The target is a 4-fold beta flower domain-containing protein from Alphaproteobacteria, and the binder is a 76-residue minibinder.

Target sequence: MDFFDKGGKATCYTPDGEHLYGWTGKPVGYFSDDRVYAFNGKLLGWFSDGWLYDRKNKPALFSSDASGGPTKPVLSVLPVKSVRSVRPIKSVRQVAHVRPVKSLSWSQYSSALYFQQ

Starting binder sequence: GPPLTEDQEDDLIFFGVYEQGLEATVKRLGAKIASGTASDKDRAAYNAAVAELNKPEHQATARMYEELERRRAAQQ

Predicted starting complex, target first:
């Protein structure tokens, strides 16, 4: 499953439905239930209906079949996926705050910056 | 120097995030090794993270990331 930013640029992907990678093969995050985490345990937001939501529950990145978010742009051509690097261990997860009211406004983190929240 | 493309900036951001994950692994598992509570799996994961951080390609990419940060700071 491939994820795109608000400009339609391919940003990250998951080969296994659990781990998130950049196109150069760097593991940067993972899913735990409906939540998205960095490997250092920081909560990044939520995954639902094909959307990656940020910590304020604003839509940041989307899959091609995503629904219920802002109007999707035209998608750019996918780059070639590089060989994946060794994953860090999953550190103790931050306790997730209550999921805020869902927004239809694009996140300020609609890019690789999603993973640096 | 020339401005980085969006792809180059994203790649460097992902590199920095990845390095943070590896450093967290080394810190947490290093503490377990020092306290005598590390399992064999913990030791293997520690050694893999250290080996990855020591790769020449990782050192070269870290230098590019530092250059990006210097350029962004100079533009402010």

The structures here are computed, and every change in binding is a model's score of a predicted interface; nothing has been measured.

### Step 1: I13, Y18 and E52

On the binder's first helix, I13 packs against target A112, L113 and Q116. Y18 lies against K26, P27, S85, V86 and P88 and hydrogen-bonds to the backbone of V86, while E52, on helix 2, touches V86. Can this surface accept I13→L + Y18→Q + E52→H?

The calculation strongly disfavors the trio, and the starting design remains the working design. The model finds no dependable pose, so no new contacts can be read. Glutamine lacks tyrosine's aromatic ring, which may matter beside so many target residues, but the three mutations are not separated.

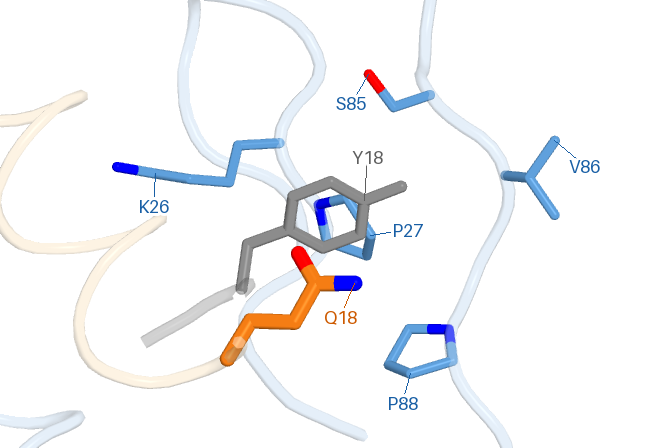
Binder Y18→Q near target K26, P27, S85, V86 and P88, with the old side chain gray, the new one orange and target residues blue. The close-ups each come from a single predicted structure, whose polar contacts are dashed; the text counts only contacts that most of the models share.

### Step 2: I13 and F14

F14, also on helix 1, packs on target T11, G22, V28, A112 and F115, next to the patch covered by I13. What follows from two modest changes, I13→V + F14→Y?

Predicted affinity falls sharply, and the pair is dropped. Again the pose is unreliable. Valine is smaller than isoleucine and tyrosine is more polar than phenylalanine, so either could weaken a greasy contact, though the step cannot say which does.

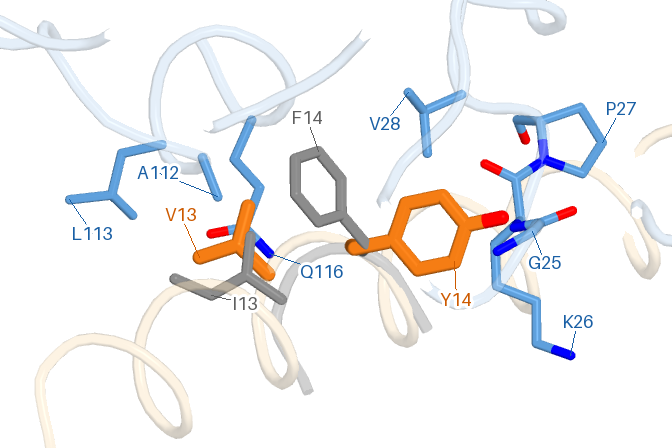
Binder I13→V and F14→Y, laid onto the earlier design's pose, near target G25, K26, P27, V28, A112, L113 and Q116.

### Step 3: I13 and L29

If valine is smaller, what about something larger? I13→Y puts an aromatic ring over target A112, L113 and Q116, and L29→F does the same farther down helix 1, where L29 packs on I89.

The pair scores far below the working design, which stays unchanged. Yet both new residues keep their predecessors' packing, and Y13 adds a hydrogen bond from its own backbone to target Q116. Elsewhere, Y18 loses its packing on V86. Tyrosine's bulk may fit poorly at 13, but the contacts do not settle it.

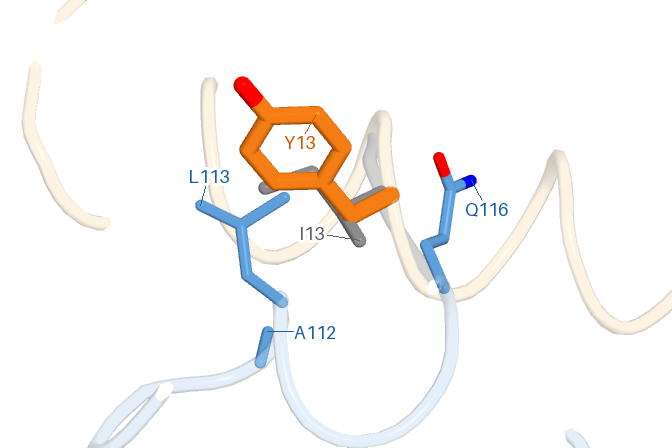
Binder I13→Y near target A112, L113 and Q116.

### Step 4: D7, Y18 and T25

Binder D7 forms a salt bridge with target K9, and T25 packs on I89 and hydrogen-bonds to its backbone. Could larger aromatics do more, through D7→Y + Y18→W + T25→Y?

This combination is predicted to be strongly deleterious and is not kept. Y7 packs on K9 and P79 but has no charge to pair with the lysine. W18 keeps its hydrogen bond to the V86 backbone while losing packing on V86, and Y25 gains P88 but loses its hydrogen bond. The missing charge pair is one plausible cost among several.

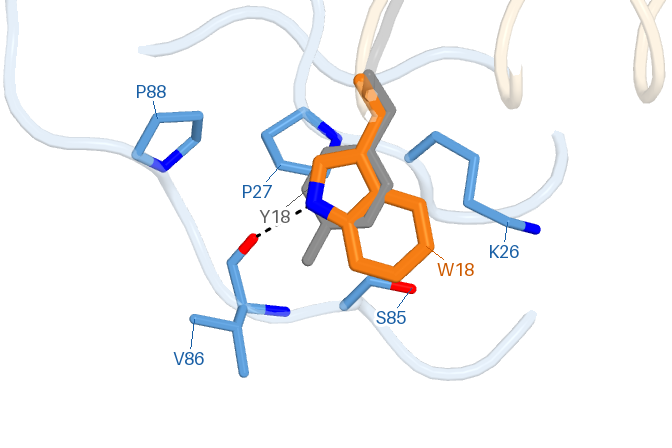
Binder Y18→W near target K26, P27, S85, V86 and P88.

### Step 5: F14 and L22

Does F14→Y fare differently with another partner? Here it comes with L22→A, which trims a leucine that packs on target P88.

The pair scores below the working design, by a plain rather than large margin, and is set aside. Y14 keeps all of phenylalanine's packing and gains a hydrogen bond to the backbone of T11. A22 hardly reaches P88, as expected of a smaller side chain, so lost packing there may contribute.

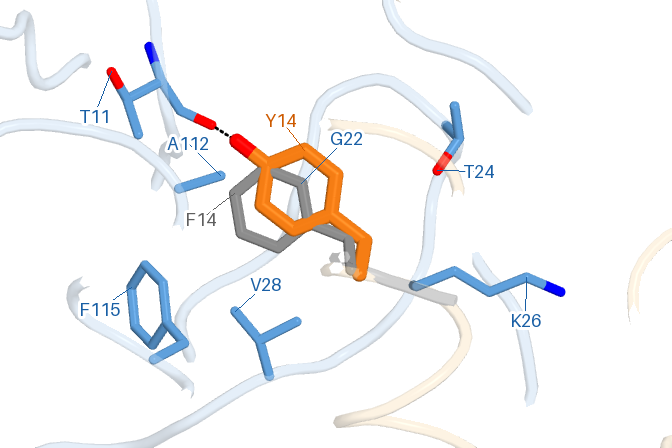
Binder F14→Y near target T11, G22, T24, K26, V28, A112 and F115.

### Step 6: D10 and V17

D10 pairs its negative charge with target K9 and packs on A112. V17 packs on V28, F115 and Q116. What is the balance if one residue grows and the other shrinks, with D10→Y + V17→A?

The calculation favors the pair, and both mutations enter the working design. Y10 packs on K9, T11, S111 and A112 and hydrogen-bonds to D5, whereas A17 keeps only V28. Tyrosine's larger surface may outweigh the lost charge and the trimmed valine, but the two effects are not isolated.

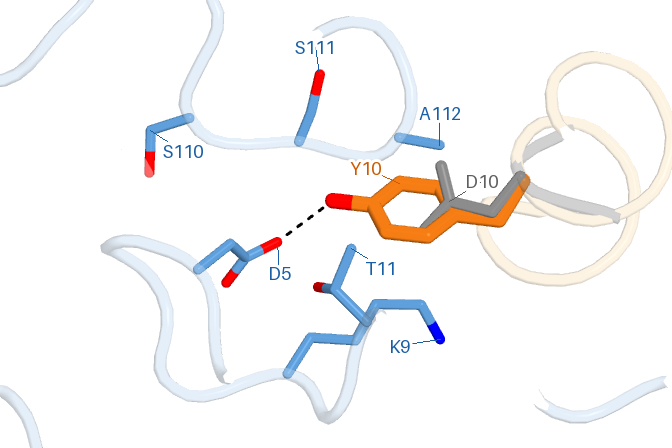
Binder D10→Y near target D5, K9, T11, S110, S111 and A112.

### Step 7: D7, G21 and A24

Now D7→K reverses the charge facing target K9. With it come G21→I, at a spot that only grazes F39, N40 and P88, and A24→L, where alanine packs on N40. Is there room for all three?

Predicted affinity falls far, and the working design keeps D7, G21 and A24. The binder shifts on the target: I21 now packs on W23, T24 and P79, while K7 and L24 make no lasting contact. Like charges at K7 and K9 probably repel, though the added bulk could also drive the shift.

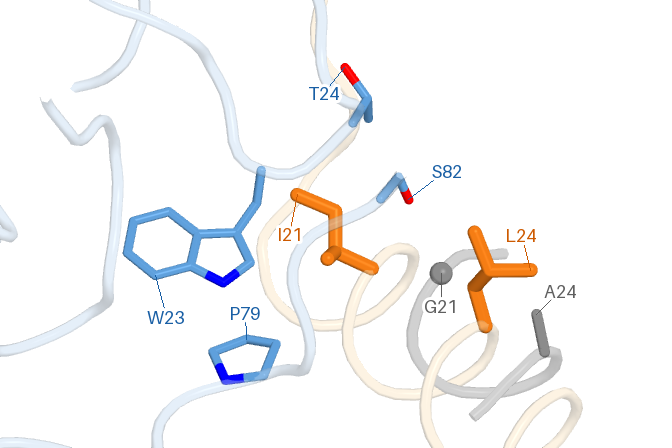
Binder G21→I and A24→L near target W23, T24, P79 and S82, with the old binder laid onto the new pose.

### Step 8: A48 and Y65

A48, on helix 2, just grazes target V86. Y65, on helix 3, hydrogen-bonds to Q116. Is a broad new ring worth a lost tyrosine, in A48→W + Y65→S?

The pair is disfavored, and neither mutation is kept. W48 does pack on V86 and P88, but Y18 and E52 both lose their packing on V86, and S65 has no steady partner. The tryptophan may simply displace contacts that already exist.

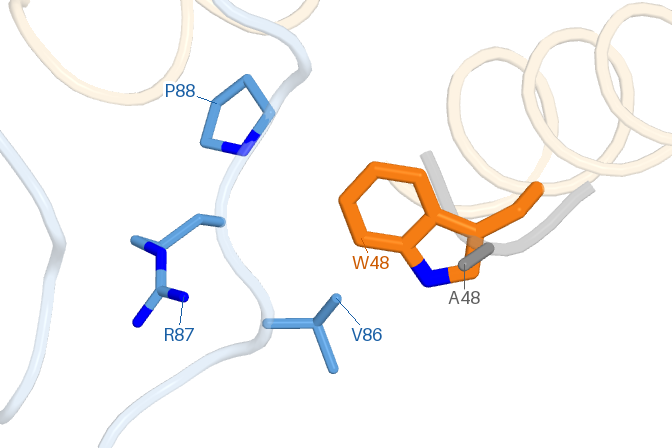
Binder A48→W near target V86, R87 and P88.

### Step 9: A17 and A24

What if valine returns at 17? A17→V restores the larger side chain over target V28, and A24→S puts a small polar group where alanine packs on N40.

The calculation calls it neutral, so the working design does not change. V17 regains F115 and Q116, and S24 keeps N40 while hydrogen-bonding to S91. Against that, F14 loses packing on C12 and Q20 loses a hydrogen bond to Q116. These gains and losses may roughly cancel.

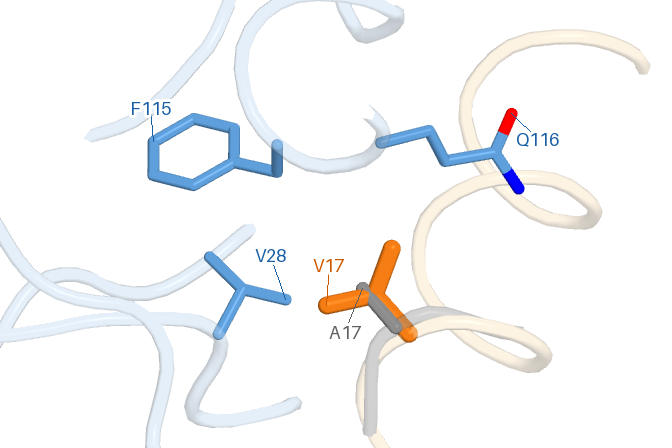
Binder A17→V near target V28, F115 and Q116.

### Step 10: Y10, A17 and E19

Suppose both mutations from step 6 are undone, Y10→D + A17→V, while E19→H changes a helix 1 residue with no steady target contact. Y10 currently touches target D5, K9, T11, S111 and A112; A17 touches V28. Where does that leave the score?

It rises, and all three changes are carried forward. D10 recovers its salt bridge with K9, and V17 again covers V28, F115 and Q116. H19 still touches nothing steadily. The working design is now the starting sequence plus E19→H, and it ranks above that start, so this one mutation is predicted to be beneficial for reasons the contacts do not reveal.

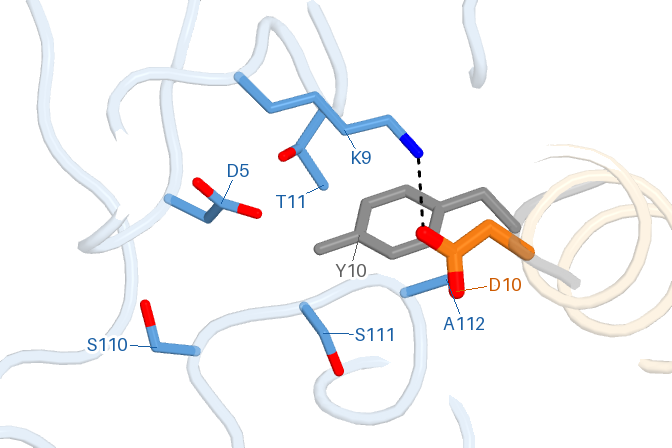
Binder Y10→D near target D5, K9, T11, S110, S111 and A112.

### Step 11: F15 and A45

F15 lies on helix 1, lightly touching target K26. Would an acid there, F15→E, be useful beside a lysine? The step also includes A45→I, on helix 2 at the edge of I89.

The two together score below the working design and are dropped. E15 does pack on K26 and form a salt bridge with it, while I45 reaches I89 no better than alanine did. R28 loses its hydrogen bond to the K90 backbone. One new charge pair is evidently not enough, and the contacts do not identify the cause.

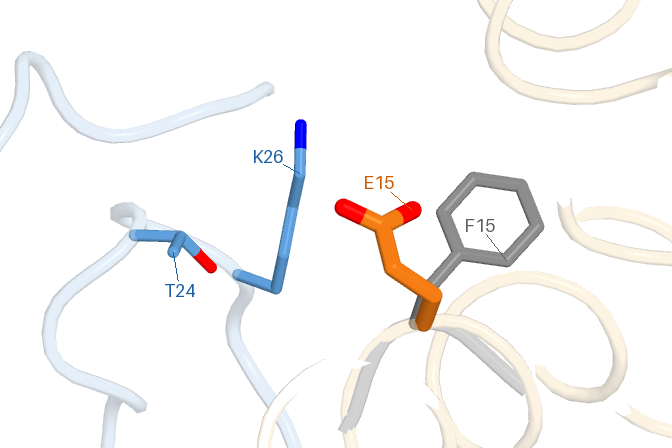
Binder F15→E near target T24 and K26.

### Step 12: F14, A45 and R72

F14 packs on target T11, C12, G22, V28, A112 and F115; A45 grazes I89; R72, on helix 3, hydrogen-bonds to Q116. Can more polar or charged side chains serve, as F14→H + A45→K + R72→K?

They are predicted to be strongly deleterious together, and the working design stands. No trustworthy pose emerges. Histidine is aromatic but more polar than phenylalanine, which may suit this largely nonpolar pocket less well.

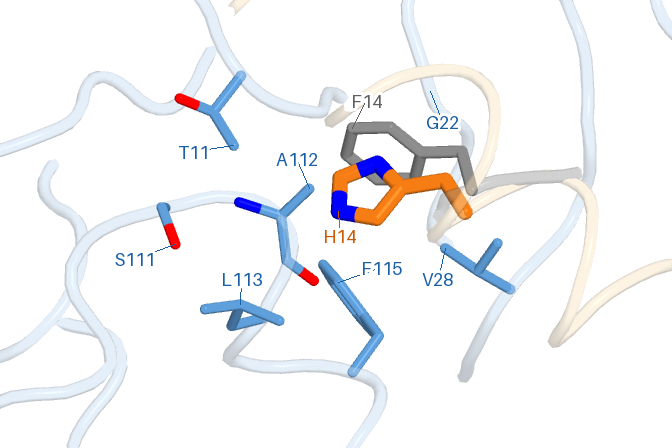
Binder F14→H, laid onto the earlier design's pose, near target T11, G22, V28, S111, A112, L113 and F115.

### Step 13: R28, A45 and Y65

How much do the outer contacts matter? R28→S alters a residue that packs on target I89 and hydrogen-bonds to the K90 backbone. A45→V sits near I89, and Y65→N replaces the tyrosine bonded to Q116.

Predicted affinity falls, and none of the three is retained. S28 and V45 only skim I89, and N65 finds no steady partner. Serine is much shorter than arginine, so reduced reach at 28 may be part of the cost.

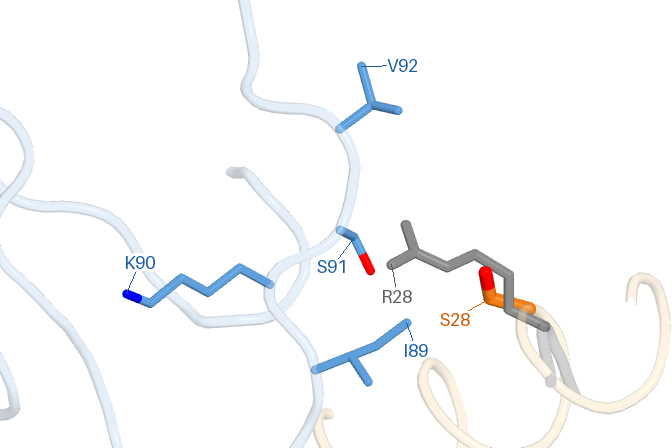
Binder R28→S near target I89, K90, S91 and V92.

### Step 14: A24 and L68

Neither A24, on helix 1, nor L68, on helix 3, has a steady target contact in the working design. Can A24→V + L68→F matter at all?

The pair scores above the working design and joins it. V24 only brushes I89 and S91, F68 touches nothing steadily, and R28 even loses its hydrogen bond to the K90 backbone. The contacts do not explain the gain, nor show which mutation brings it.

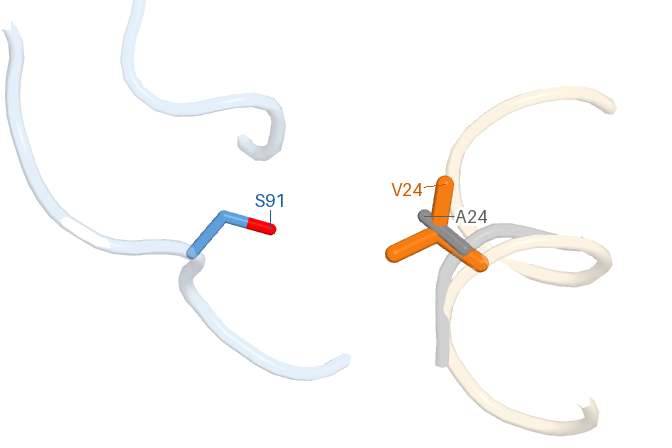
Binder A24→V near target S91.

### Step 15: D11, F14 and F15

D11 packs on target T24, F14 fills the pocket of T11, G22, V28, A112 and F115, and F15 grazes K26. What does a positive charge do in that pocket, with D11→N + F14→R + F15→Y?

The calculation strongly disfavors the set, which is discarded, and it gives no firm pose. Arginine's charge is probably poorly matched to the nonpolar residues around F14, though its two companions also change.

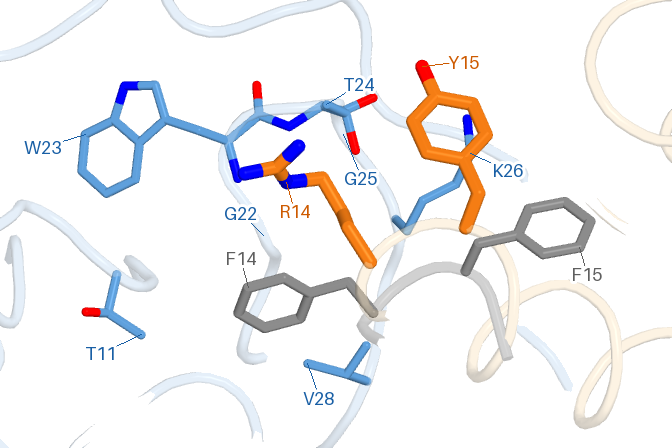
Binder F14→R and F15→Y, laid onto the earlier design's pose, near target T11, G22, W23, T24, G25, K26 and V28.

### Step 16: D11, F14 and Y65

And if the replacement at 14 is polar but uncharged? F14→Q comes with D11→N, beside target T24, and Y65→V, which removes the tyrosine bonded to Q116.

The outcome is neutral, so the working design stays as it is. Q14 keeps V28 and A112 and hydrogen-bonds to the T11 backbone, but gives up G22 and F115. N11 barely reaches T24, and V65 makes no steady contact. The new hydrogen bond may repay some of the lost packing.

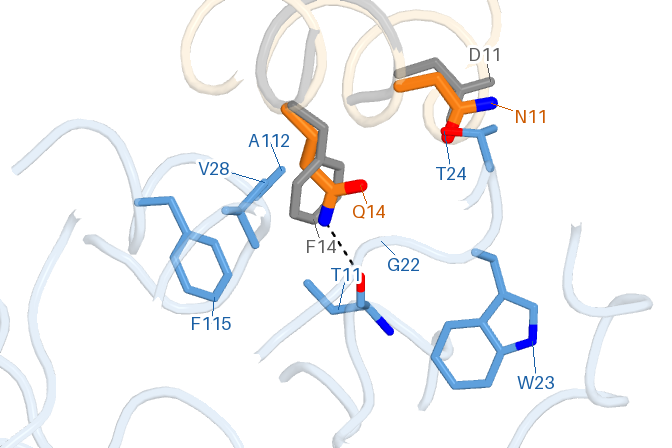
Binder F14→Q and D11→N near target T11, G22, W23, T24, V28, A112 and F115.

### Step 17: E6, I13 and E52

E6 sits close to target D5, negative beside negative. Does removing that clash help, in E6→A + I13→M + E52→D? I13 still covers A112, L113 and Q116, and E52 packs on V86.

The trio scores below the working design and is not adopted. M13 keeps isoleucine's packing and adds a backbone hydrogen bond to Q116. D52, one carbon shorter, only skims S85, and Y18 loses its hydrogen bond to the V86 backbone. Any relief at position 6 is not enough to lift the whole.

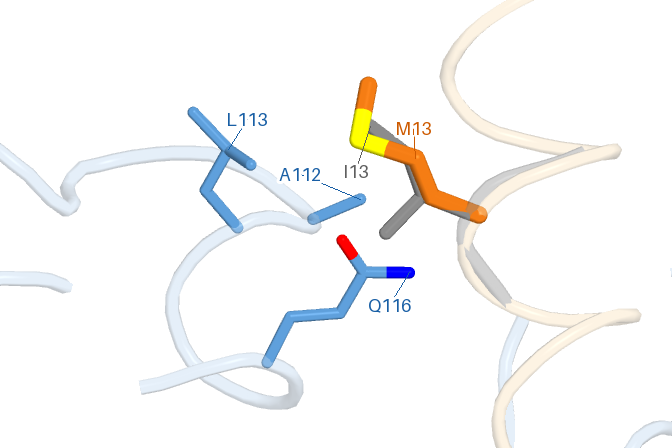
Binder I13→M near target A112, L113 and Q116.

### Step 18: I13 and F15

Leucine has the same size and greasiness as isoleucine, only a different shape. Is it interchangeable at 13? I13→L is paired with F15→L, beside target K26.

This pair is disfavored too, and both original residues stay. L13 retains A112, L113 and Q116 and adds a backbone hydrogen bond to Q116; L15 still just grazes K26. The contacts look equivalent or better, so they do not explain the drop.

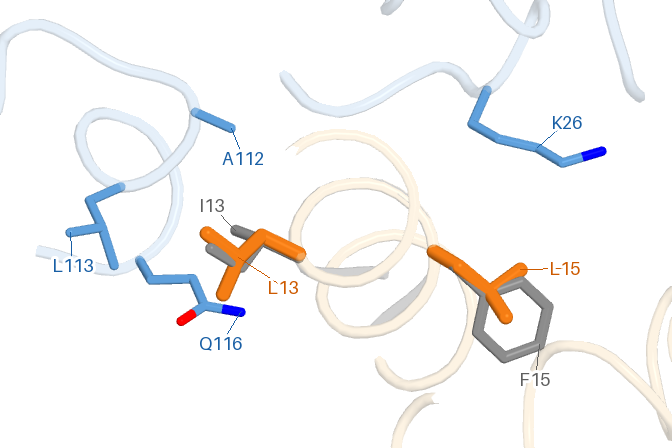
Binder I13→L and F15→L near target K26, A112, L113 and Q116.

### Step 19: I13, F14 and Y18

What happens when three neighboring contact residues become more polar at once, as I13→E + F14→Y + Y18→H? Together they cover target A112, L113 and Q116, the V28 and F115 pocket, and the stretch from K26 and P27 to S85 and P88.

The score drops far below the working design, which is left intact, and no reliable pose is found. A charged glutamate among A112 and L113 is a likely problem, though not an isolated one.

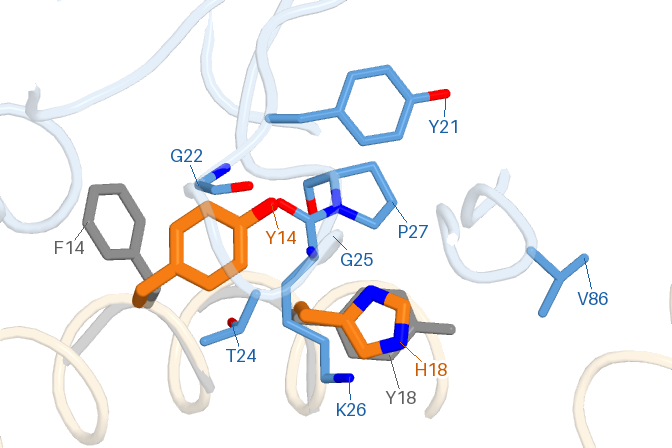
Binder F14→Y and Y18→H, laid onto the earlier design's pose, near target Y21, G22, T24, G25, K26, P27 and V86.

### Where the design ends

The best-scoring design differs from the start by E19→H, A24→V and L68→F, and is predicted to bind far better.

Final binder sequence: GPPLTEDQEDDLIFFGVYHQGLEVTVKRLGAKIASGTASDKDRAAYNAAVAELNKPEHQATARMYEEFERRRAAQQ

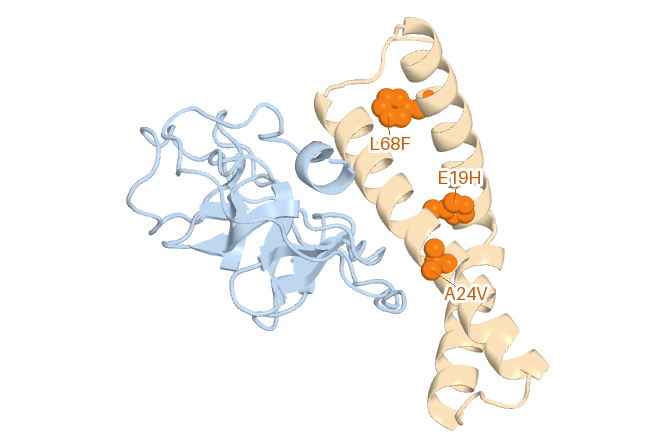
The whole final complex, with the target pale blue, the binder pale orange and the side chains that differ from the start as orange spheres.

### What this target wants from a binder

The predictions favor a first helix that carries most of the interface. At 13, isoleucine suits target A112, L113 and Q116: leucine, valine, tyrosine, methionine and glutamate all appear only in steps that score lower, though always with partners. At 14, phenylalanine suits the pocket of V28, A112 and F115; tyrosine, histidine and arginine never help, while glutamine is tolerated in one combination. At 18, tyrosine is the safest choice, since tryptophan, glutamine and histidine all occur in strongly disfavored sets.

Near K9, an acid at 7 looks valuable. Position 10 is more open, as both aspartate and tyrosine appear in favored steps. Position 17 accepts valine or alanine. At 24, small residues fare best, with leucine present only in a poor combination.

What should be avoided is charge reversal opposite K9, charge in the nonpolar pocket, and faith in contact gains alone: E15 and W48 both add contacts in steps that score lower. Conversely, E19→H is favored without touching the target, so residues outside the interface deserve testing too.